# Mutational analysis of a nanobody against peptide deformylase

The target is peptide deformylase from a Chloroflexota bacterium.

Target sequence: MTVHRIHPIDHPMLRRKASRIGRVTPDIRVFVEDMVETMVANHGVGLAAPQIGRPWRVIVLDADGESVAIINPEIVRQAGSVTAEEGCLSFPNWFGPVTRYQTVTVKGSNADGKEVRYRLRDLAARVVQHEIDHLDGIIFIDRLTDPSLLRFVDPRSPEAERLHVS

Starting nanobody, numbered sequentially along the chain: QVQLQESGGGLVQAGGSLRLSCAASGSISKIFLVGWYRQAPGKEREFVAAITNGGNTFYADSVKGRFTISRDNAKNTVYLQMNSLKPEDTAVYYCAVFDLKEPFSIYWGQGTQVTVSS

In silico complex, binder last:
């Protein structure tokens, strides 16, 4: 298991459309473990494979201290609308408001190759939409409601402890 | 294409001052911010200060009260006034322009060396 360097937000990999995974091989399982370890080591609530150098449709997210991996994730249902601050592990300490669906249903495969379907709300719904965007070459800055509201939050400040970074 | 030229670096004694300049040329949208980052040997590049097109400023806690970022719109130039310099401020200082209009783009300068001797 390895913690990988996270690519900066302007890395060309983050602007590419990621490729689907055909079969979940042992190499993919190891990579999913590395993604989880990298996310946790960086105190993130989500991570997409392109952020650590693989153009694959794989995401991980933190669900209340439990790590969830979704391979070939697709949103198949969405409802509601919530605007909240987003940040990205590839663009540390910068935050801005993004509007997302409040509820989504996402399907895909888990690290064992089994089909999964999750109905996600609020933070988890926001995170999965953020990570799926990375798979399509979209970053949260592209979706800011008002780019002039992008702001820096010092990581040592009390506010930083209350913000979630995908 | 935007080109950035930093200047004003050099050698200074602890407690001294320097003013860095970042002059921008080329086309940039009206929705942007300018940041200063620095990289000391053996360390990762870290944020120092930024100013938005609207004039809002941001500072790393390590430089608050000592550094001031400002902008001269007529010269298309951003300044970083660095006062009360410490040896730990020694680094290569990079200017960055974040063009926030789609597509989002980051333009980096080539850097200017700041060395603070005790």
């Amino acid at each position: 298991m390895t913690v990988h360097r996270i690519h900066p937000i302007d890395h060309p990999m983050l602007r590419r459309k990621a490729s689907r995974i055909g079969r979940v091989t042992p190499d993919i399982r190891v990579f999913v473990e590395d993604m989880v370890e990298t996310m946790v080591a960086n105190h993130g609530v989500g991570l997409a494979a392109p952020q650590i150098g693989r153009p694959w449709r794989v995401i991980v997210l933190d669900a209340d201290g439990e790590s969830v991996a979704i391979i070939n994730p697709e949103i198949v249902r969405q409802a509601g609308s919530v605007t909240a601050e987003e940040g990205c592990l590839s663009f540390p300490n910068w935050f801005g408001p993004v509007t997302r669906y409040q509820t989504v249903t996402v399907k895909g495969s888990n690290a064992d190759g089994k089909e999964v379907r999750y109905r996600l709300r609020d933070l988890a719904a926001r995170v999965v939409q953020h990570e799926i965007d990375h798979l399509d070459g979209i970053i949260f800055i592209d979706r800011l409601t008002d780019p002039s509201l992008l702001r820096f939050v010092d990581p040592r400040s009390p506010e930083a402890e209350r913000l979630h970074v995908s | 294409q935007v080109q950035l030229q930093e200047s004003g670096g050099g050698l200074v004694q602890a407690g001294g001052s320097l003013r860095l300049s970042c002059a921008a040329s080329g086309s940039i949208s009206k929705i942007f911010l300018v940041g200063w980052y620095r990289q000391a040997p053996g360390k990762e590049r870290e944020f120092v200060a930024a100013i938005t097109n609207g004039g809002n400023t941001f500072y790393a806690d390590s430089v608050k009260g000592r550094f001031t970022i400002s902008r001269d719109n007529a010269k298309n130039t951003v300044y970083l006034q660095m006062n009360s310099l410490k040896p730990e401020d020694t680094a290569v200082y990079y200017c960055a322009v974040f063009d926030l209009k789609e597509p989002f783009s980051i333009y980096w300068g080539q850097g200017t060396q700041v060395t603070v001797s005790s």

All structures and outcomes are computed rather than measured, each effect reflecting how a predicted interface is rated.

## CDR3 and its surroundings

The first design, E102K, replaces the binder's Glu102, whose negative charge lies close to that of target Asp142. The variant is predicted to bind more strongly than the start and becomes the baseline, the design on which further mutations are made. Lys102 rests against Asp142 and hydrogen-bonds to its backbone, while binder Trp108 gains a hydrogen bond to target Asp10. Relief of charge repulsion probably contributes.

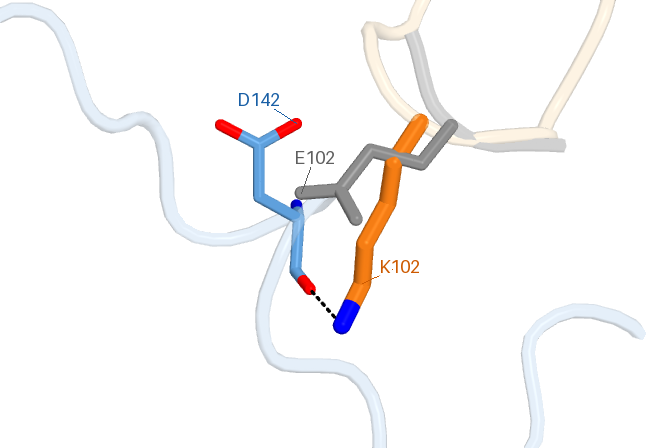
E102K beside target Asp142, with the old side chain gray, the new one orange and the target blue. Each close-up shows one of several predicted models, with close polar atoms joined by dashes; the text follows the consensus of the predictions, so the two can differ.

F98Y adds a hydroxyl to Phe98, which sits against target Phe91 and Trp94. The predicted verdict on binding is strongly unfavorable. Tyr98 retains only Phe91, and the binder's framework residues Tyr37 and Phe47 also lose Trp94. The polar group appears to disturb a closely fitted aromatic cluster.

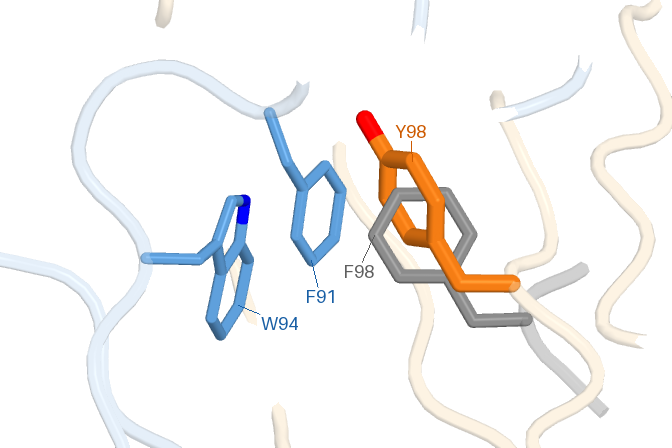
F98Y with target Phe91 and Trp94.

Binder Leu100 contacts target Pro147 and Leu150. If L100Y is made, binding is expected to be poorer. Tyr100 keeps these partners and reaches target Ile141, but binder Lys102 loses its hydrogen bond. The bulky ring may fit only at a cost to the neighboring loop.

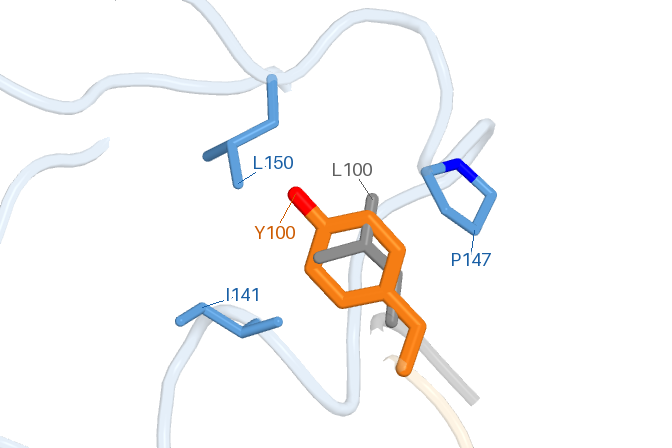
L100Y with target Ile141, Pro147 and Leu150.

F32I+V34M+L100K changes the same leucine along with CDR1 residues Phe32 and Val34, neither in steady contact with the target. The variant is modelled as binding less strongly than the baseline. Ile32 meets target Pro147 and Leu150, Lys100 keeps only Pro147, and Met34 stays out of contact. Hydrogen bonds from binder Lys102 and Trp108 disappear, a possible cause that cannot be assigned to any one mutation.

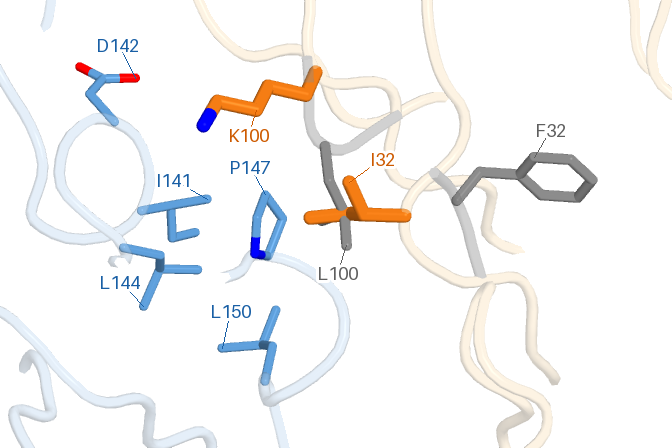
L100K and F32I with target Ile141, Asp142, Leu144, Pro147 and Leu150.

P103S replaces a proline that only grazes target Arg15 and Asp142. The computed verdict is strongly unfavorable. Ser103 brushes Arg15 alone, binder Ile31 and Leu100 leave target Pro147 as binder Phe32 meets it, and the Lys102 hydrogen bond is lost. Such scattered changes suggest that a small polar residue here lets the loop settle differently.

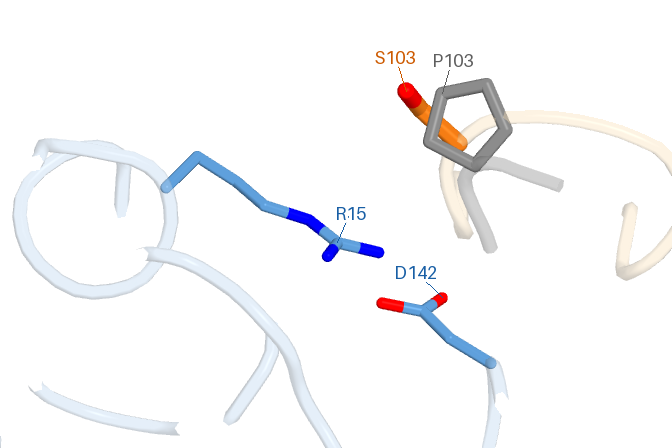
P103S with target Arg15 and Asp142.

## The target loop around Pro147 and Ser148

In CDR2, Thr52 has no lasting contact with the target. With T52N, binding is expected to be better, and the mutation joins E102K in the baseline. Asn52 lightly touches target Ser148, while binder Ile31 gains Ser148 and binder Leu33 gains target Leu150. The benefit may be indirect, arising from closer seating of CDR1.

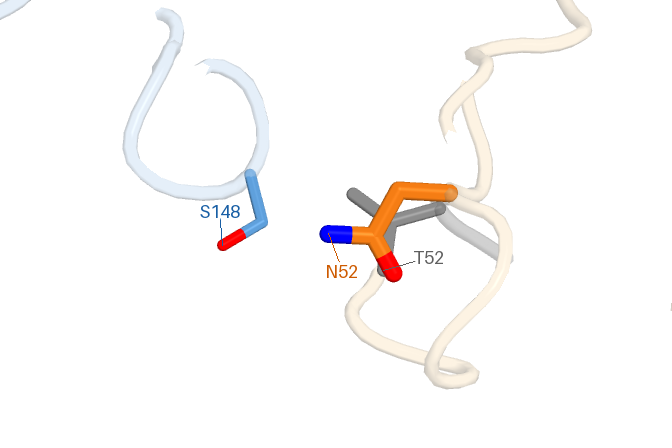
T52N with target Ser148.

V34M+G54N+L100K alters Val34 and Gly54, both without steady contacts, and Leu100, which lies against target Pro147 and Leu150. The variant is predicted to bind more strongly, and all three mutations are carried forward. Asn54 hydrogen-bonds to target Ser148 and binder Asn52 to that residue's backbone. Lys100 retains Pro147, Met34 remains out of contact, and binder Phe32 engages target Ile141 and Pro147 as binder Ile31 withdraws. Since V34M+L100K also appeared in an unfavorable design, context seems to matter, perhaps the CDR2 asparagines or the retained Phe32.

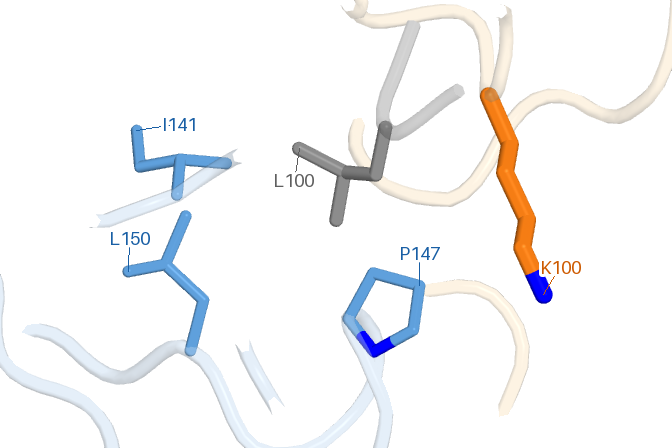
L100K with target Ile141, Pro147 and Leu150.

F32I alone now removes the ring lying on target Ile141 and Pro147. The predicted verdict is unfavorable. Ile32 holds only Pro147, and binder Asp61 loses a salt bridge to target Arg156. The shorter, branched side chain presumably cannot span the same surface.

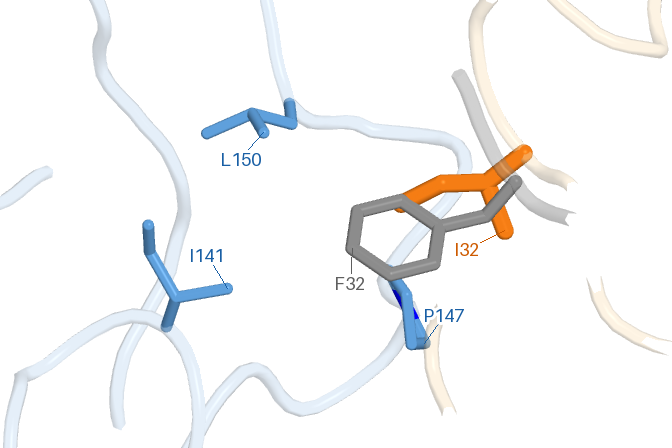
F32I with target Ile141, Pro147 and Leu150.

F32Y+A50I+K100T changes that same phenylalanine, together with Ala50, which touches target Trp94, and Lys100, which touches target Pro147. If these mutations are made, binding is expected to be far poorer. The nanobody cannot be placed reliably, so no contacts explain the result. Crowding of Trp94 by the larger Ile50 is one possibility.

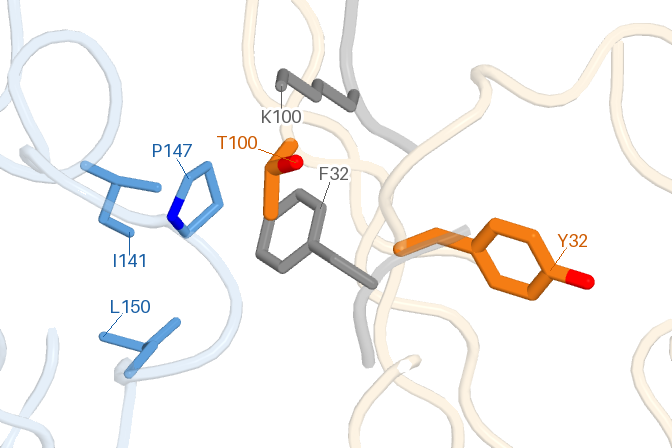
F32Y and K100T with target Ile141, Pro147 and Leu150.

## The hydrophobic center and its flanks

F98L substitutes an aliphatic side chain for Phe98, which in this baseline contacts target Phe91. The variant is computed to bind less strongly. Leu98 touches target Ile141 instead, while binder Phe32 loses Ile141, Asn54 its hydrogen bond and Lys100 its contact with Pro147. Taken with F98Y, this suggests that the position needs a ring that is both flat and nonpolar.

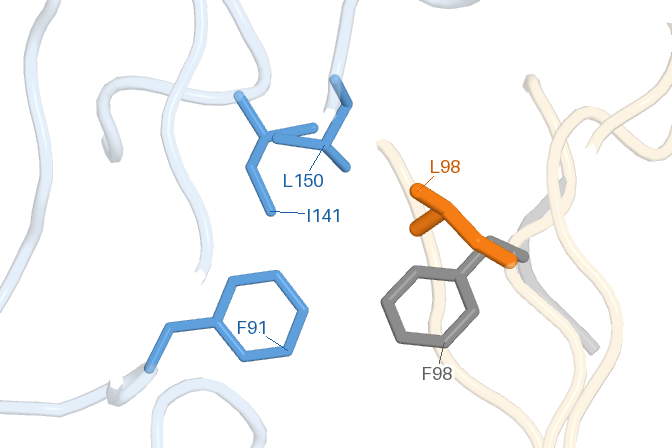
F98L with target Phe91, Ile141 and Leu150.

A50I+Y59R+F104Q affects Ala50 beside target Trp94, Tyr59 at the edge of target Phe152, and Phe104, which covers target Ile139, Ile141 and Asp142 and makes a backbone hydrogen bond to the aspartate. The modelled verdict is strongly unfavorable. Again no dependable pose emerges. Losing the Phe104 ring could leave a hydrophobic patch uncovered, and A50I is common to both unplaced designs, but neither mutation is isolated.

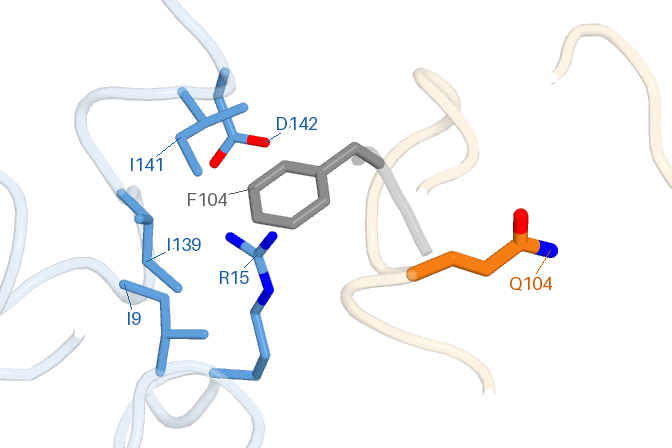
F104Q, laid onto the earlier design's pose, with target Ile9, Arg15, Ile139, Ile141 and Asp142.

L33A+D99R+P103K replaces Leu33, which contacts target Trp94, Asp99, which has no steady partner, and Pro103, now against target Arg15. Binding is expected to be better, and all three mutations enter the baseline. Ala33 and Arg99 make no steady contacts, while Lys103 lies along target Arg15 and Asp142 despite sharing the arginine's charge. Binder Phe98 gains target Trp94 and Leu150, Phe32 trades Ile141 for Leu150, and Asn54 loses its hydrogen bond. The smaller Ala33 may make room for Phe98, and the long lysine may pack where serine could not, although the contributions are inseparable.

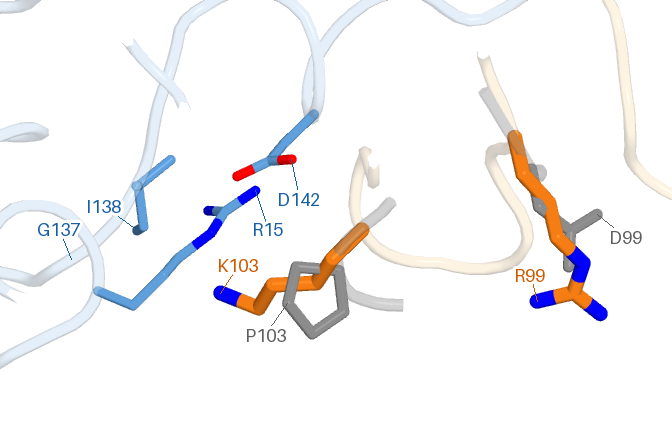
P103K and D99R with target Arg15, Gly137, Ile138 and Asp142.

F58K removes a CDR2 ring that rests on target Trp94, Arg151 and Phe152. The variant is predicted to bind less strongly than the baseline. Lys58 merely skims Phe152, and the binder also loses the Ala50 contact with Trp94, the Asn52 hydrogen bond and a salt bridge from Lys64 to target Asp154. A flexible, charged chain probably cannot replace the broad surface that seats this side of the nanobody.

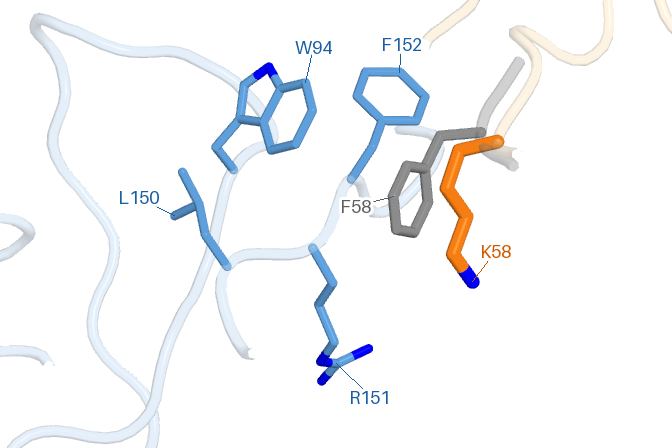
F58K with target Trp94, Leu150, Arg151 and Phe152.

## The target surface from Asp142 to Leu150

F32I+N56D+K100L changes Phe32, on target Pro147 and Leu150, the noncontacting Asn56, and Lys100, which now touches target Asp142 and Pro147 and hydrogen-bonds to the backbone of target Leu144. The predicted verdict is neutral, and the baseline stands. Ile32 and Leu100 each keep only Pro147, and Asp56 finds no partner. F32I may cost less now that Phe32 no longer reaches target Ile141, or the accompanying mutations may compensate.

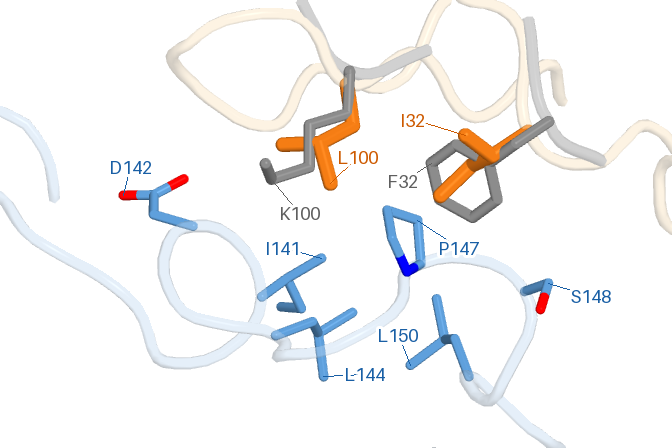
K100L and F32I with target residues including Asp142, Leu144, Pro147 and Leu150.

F32I+K100L+K103R repeats two of those mutations and also replaces Lys103, beside target Arg15 and Asp142. Binding is expected to be comparable, so the mutations are not kept. Ile32 and Leu100 again contact only target Pro147, while Arg103 stays against the like-charged Arg15 and loses Asp142. The contacts do not explain why these losses are tolerated.

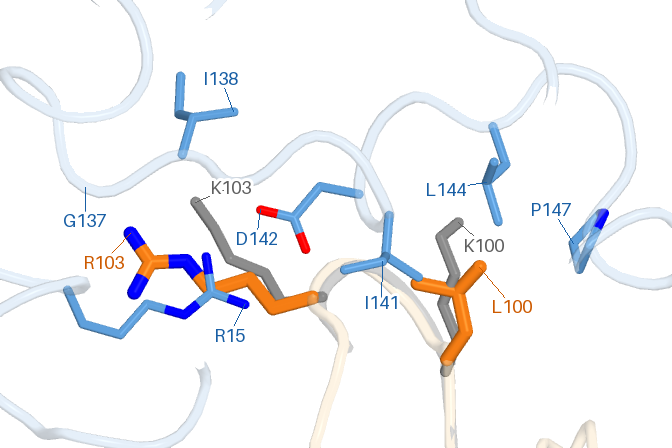
K103R and K100L with target residues including Arg15, Asp142, Leu144 and Pro147.

N54E puts an acid in place of Asn54, now only in glancing contact with target Ser148. The variant is modelled as binding about as strongly as the baseline, which is retained. Glu54 is similarly peripheral, so its charge probably remains exposed to solvent.

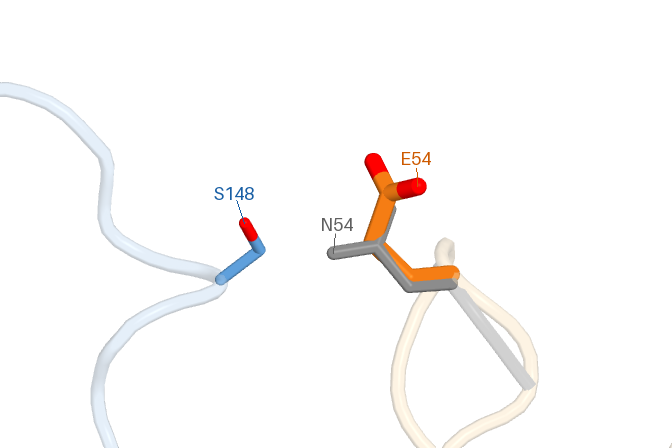
N54E with target Ser148.

## The interface as a whole

The best design is L33A+V34M+T52N+G54N+D99R+L100K+E102K+P103K. Its interface is confidently modelled, and it is predicted to bind far more strongly than the start.

Final sequence: QVQLQESGGGLVQAGGSLRLSCAASGSISKIFAMGWYRQAPGKEREFVAAINNNGNTFYADSVKGRFTISRDNAKNTVYLQMNSLKPEDTAVYYCAVFRKKKKFSIYWGQGTQVTVSS

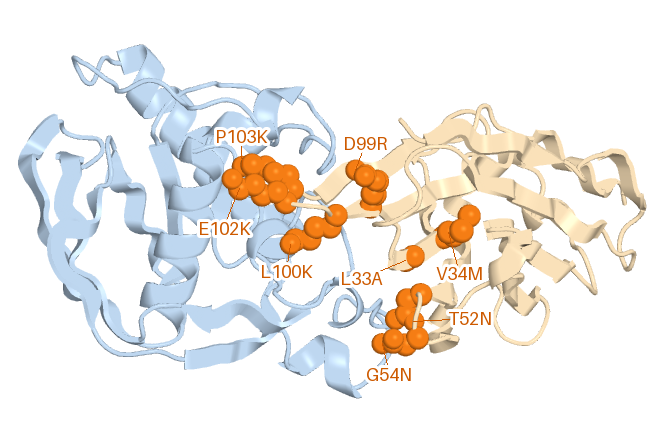
The final complex, with the target pale blue, the binder pale orange and side chains that differ from the start as orange spheres.

The predictions favor an aromatic center on the binder: Phe98 against target Phe91, Trp94 and Leu150, Phe47 and Phe58 against Trp94 and Phe152, and Phe104 against Phe91, Ile139 and Ile141, with Tyr37 hydrogen-bonding to Trp94. Around it, they favor Phe32 on target Pro147, Asn52 near the backbone of target Ser148, and lysine over glutamate at position 102. Position 100 accommodates lysine or leucine, 103 a long basic side chain, and 54 asparagine or glutamate. Framework Glu44, Asp61 and Lys64 form modelled salt bridges to target Arg5, Arg156 and Asp154, respectively, though no mutation tests them.

The predictions disfavor tyrosine or leucine at binder position 98, lysine at 58, tyrosine at 100 and serine at 103. Enlarging Ala50 or making Phe104 polar also looks risky, although that evidence comes only from combined mutations.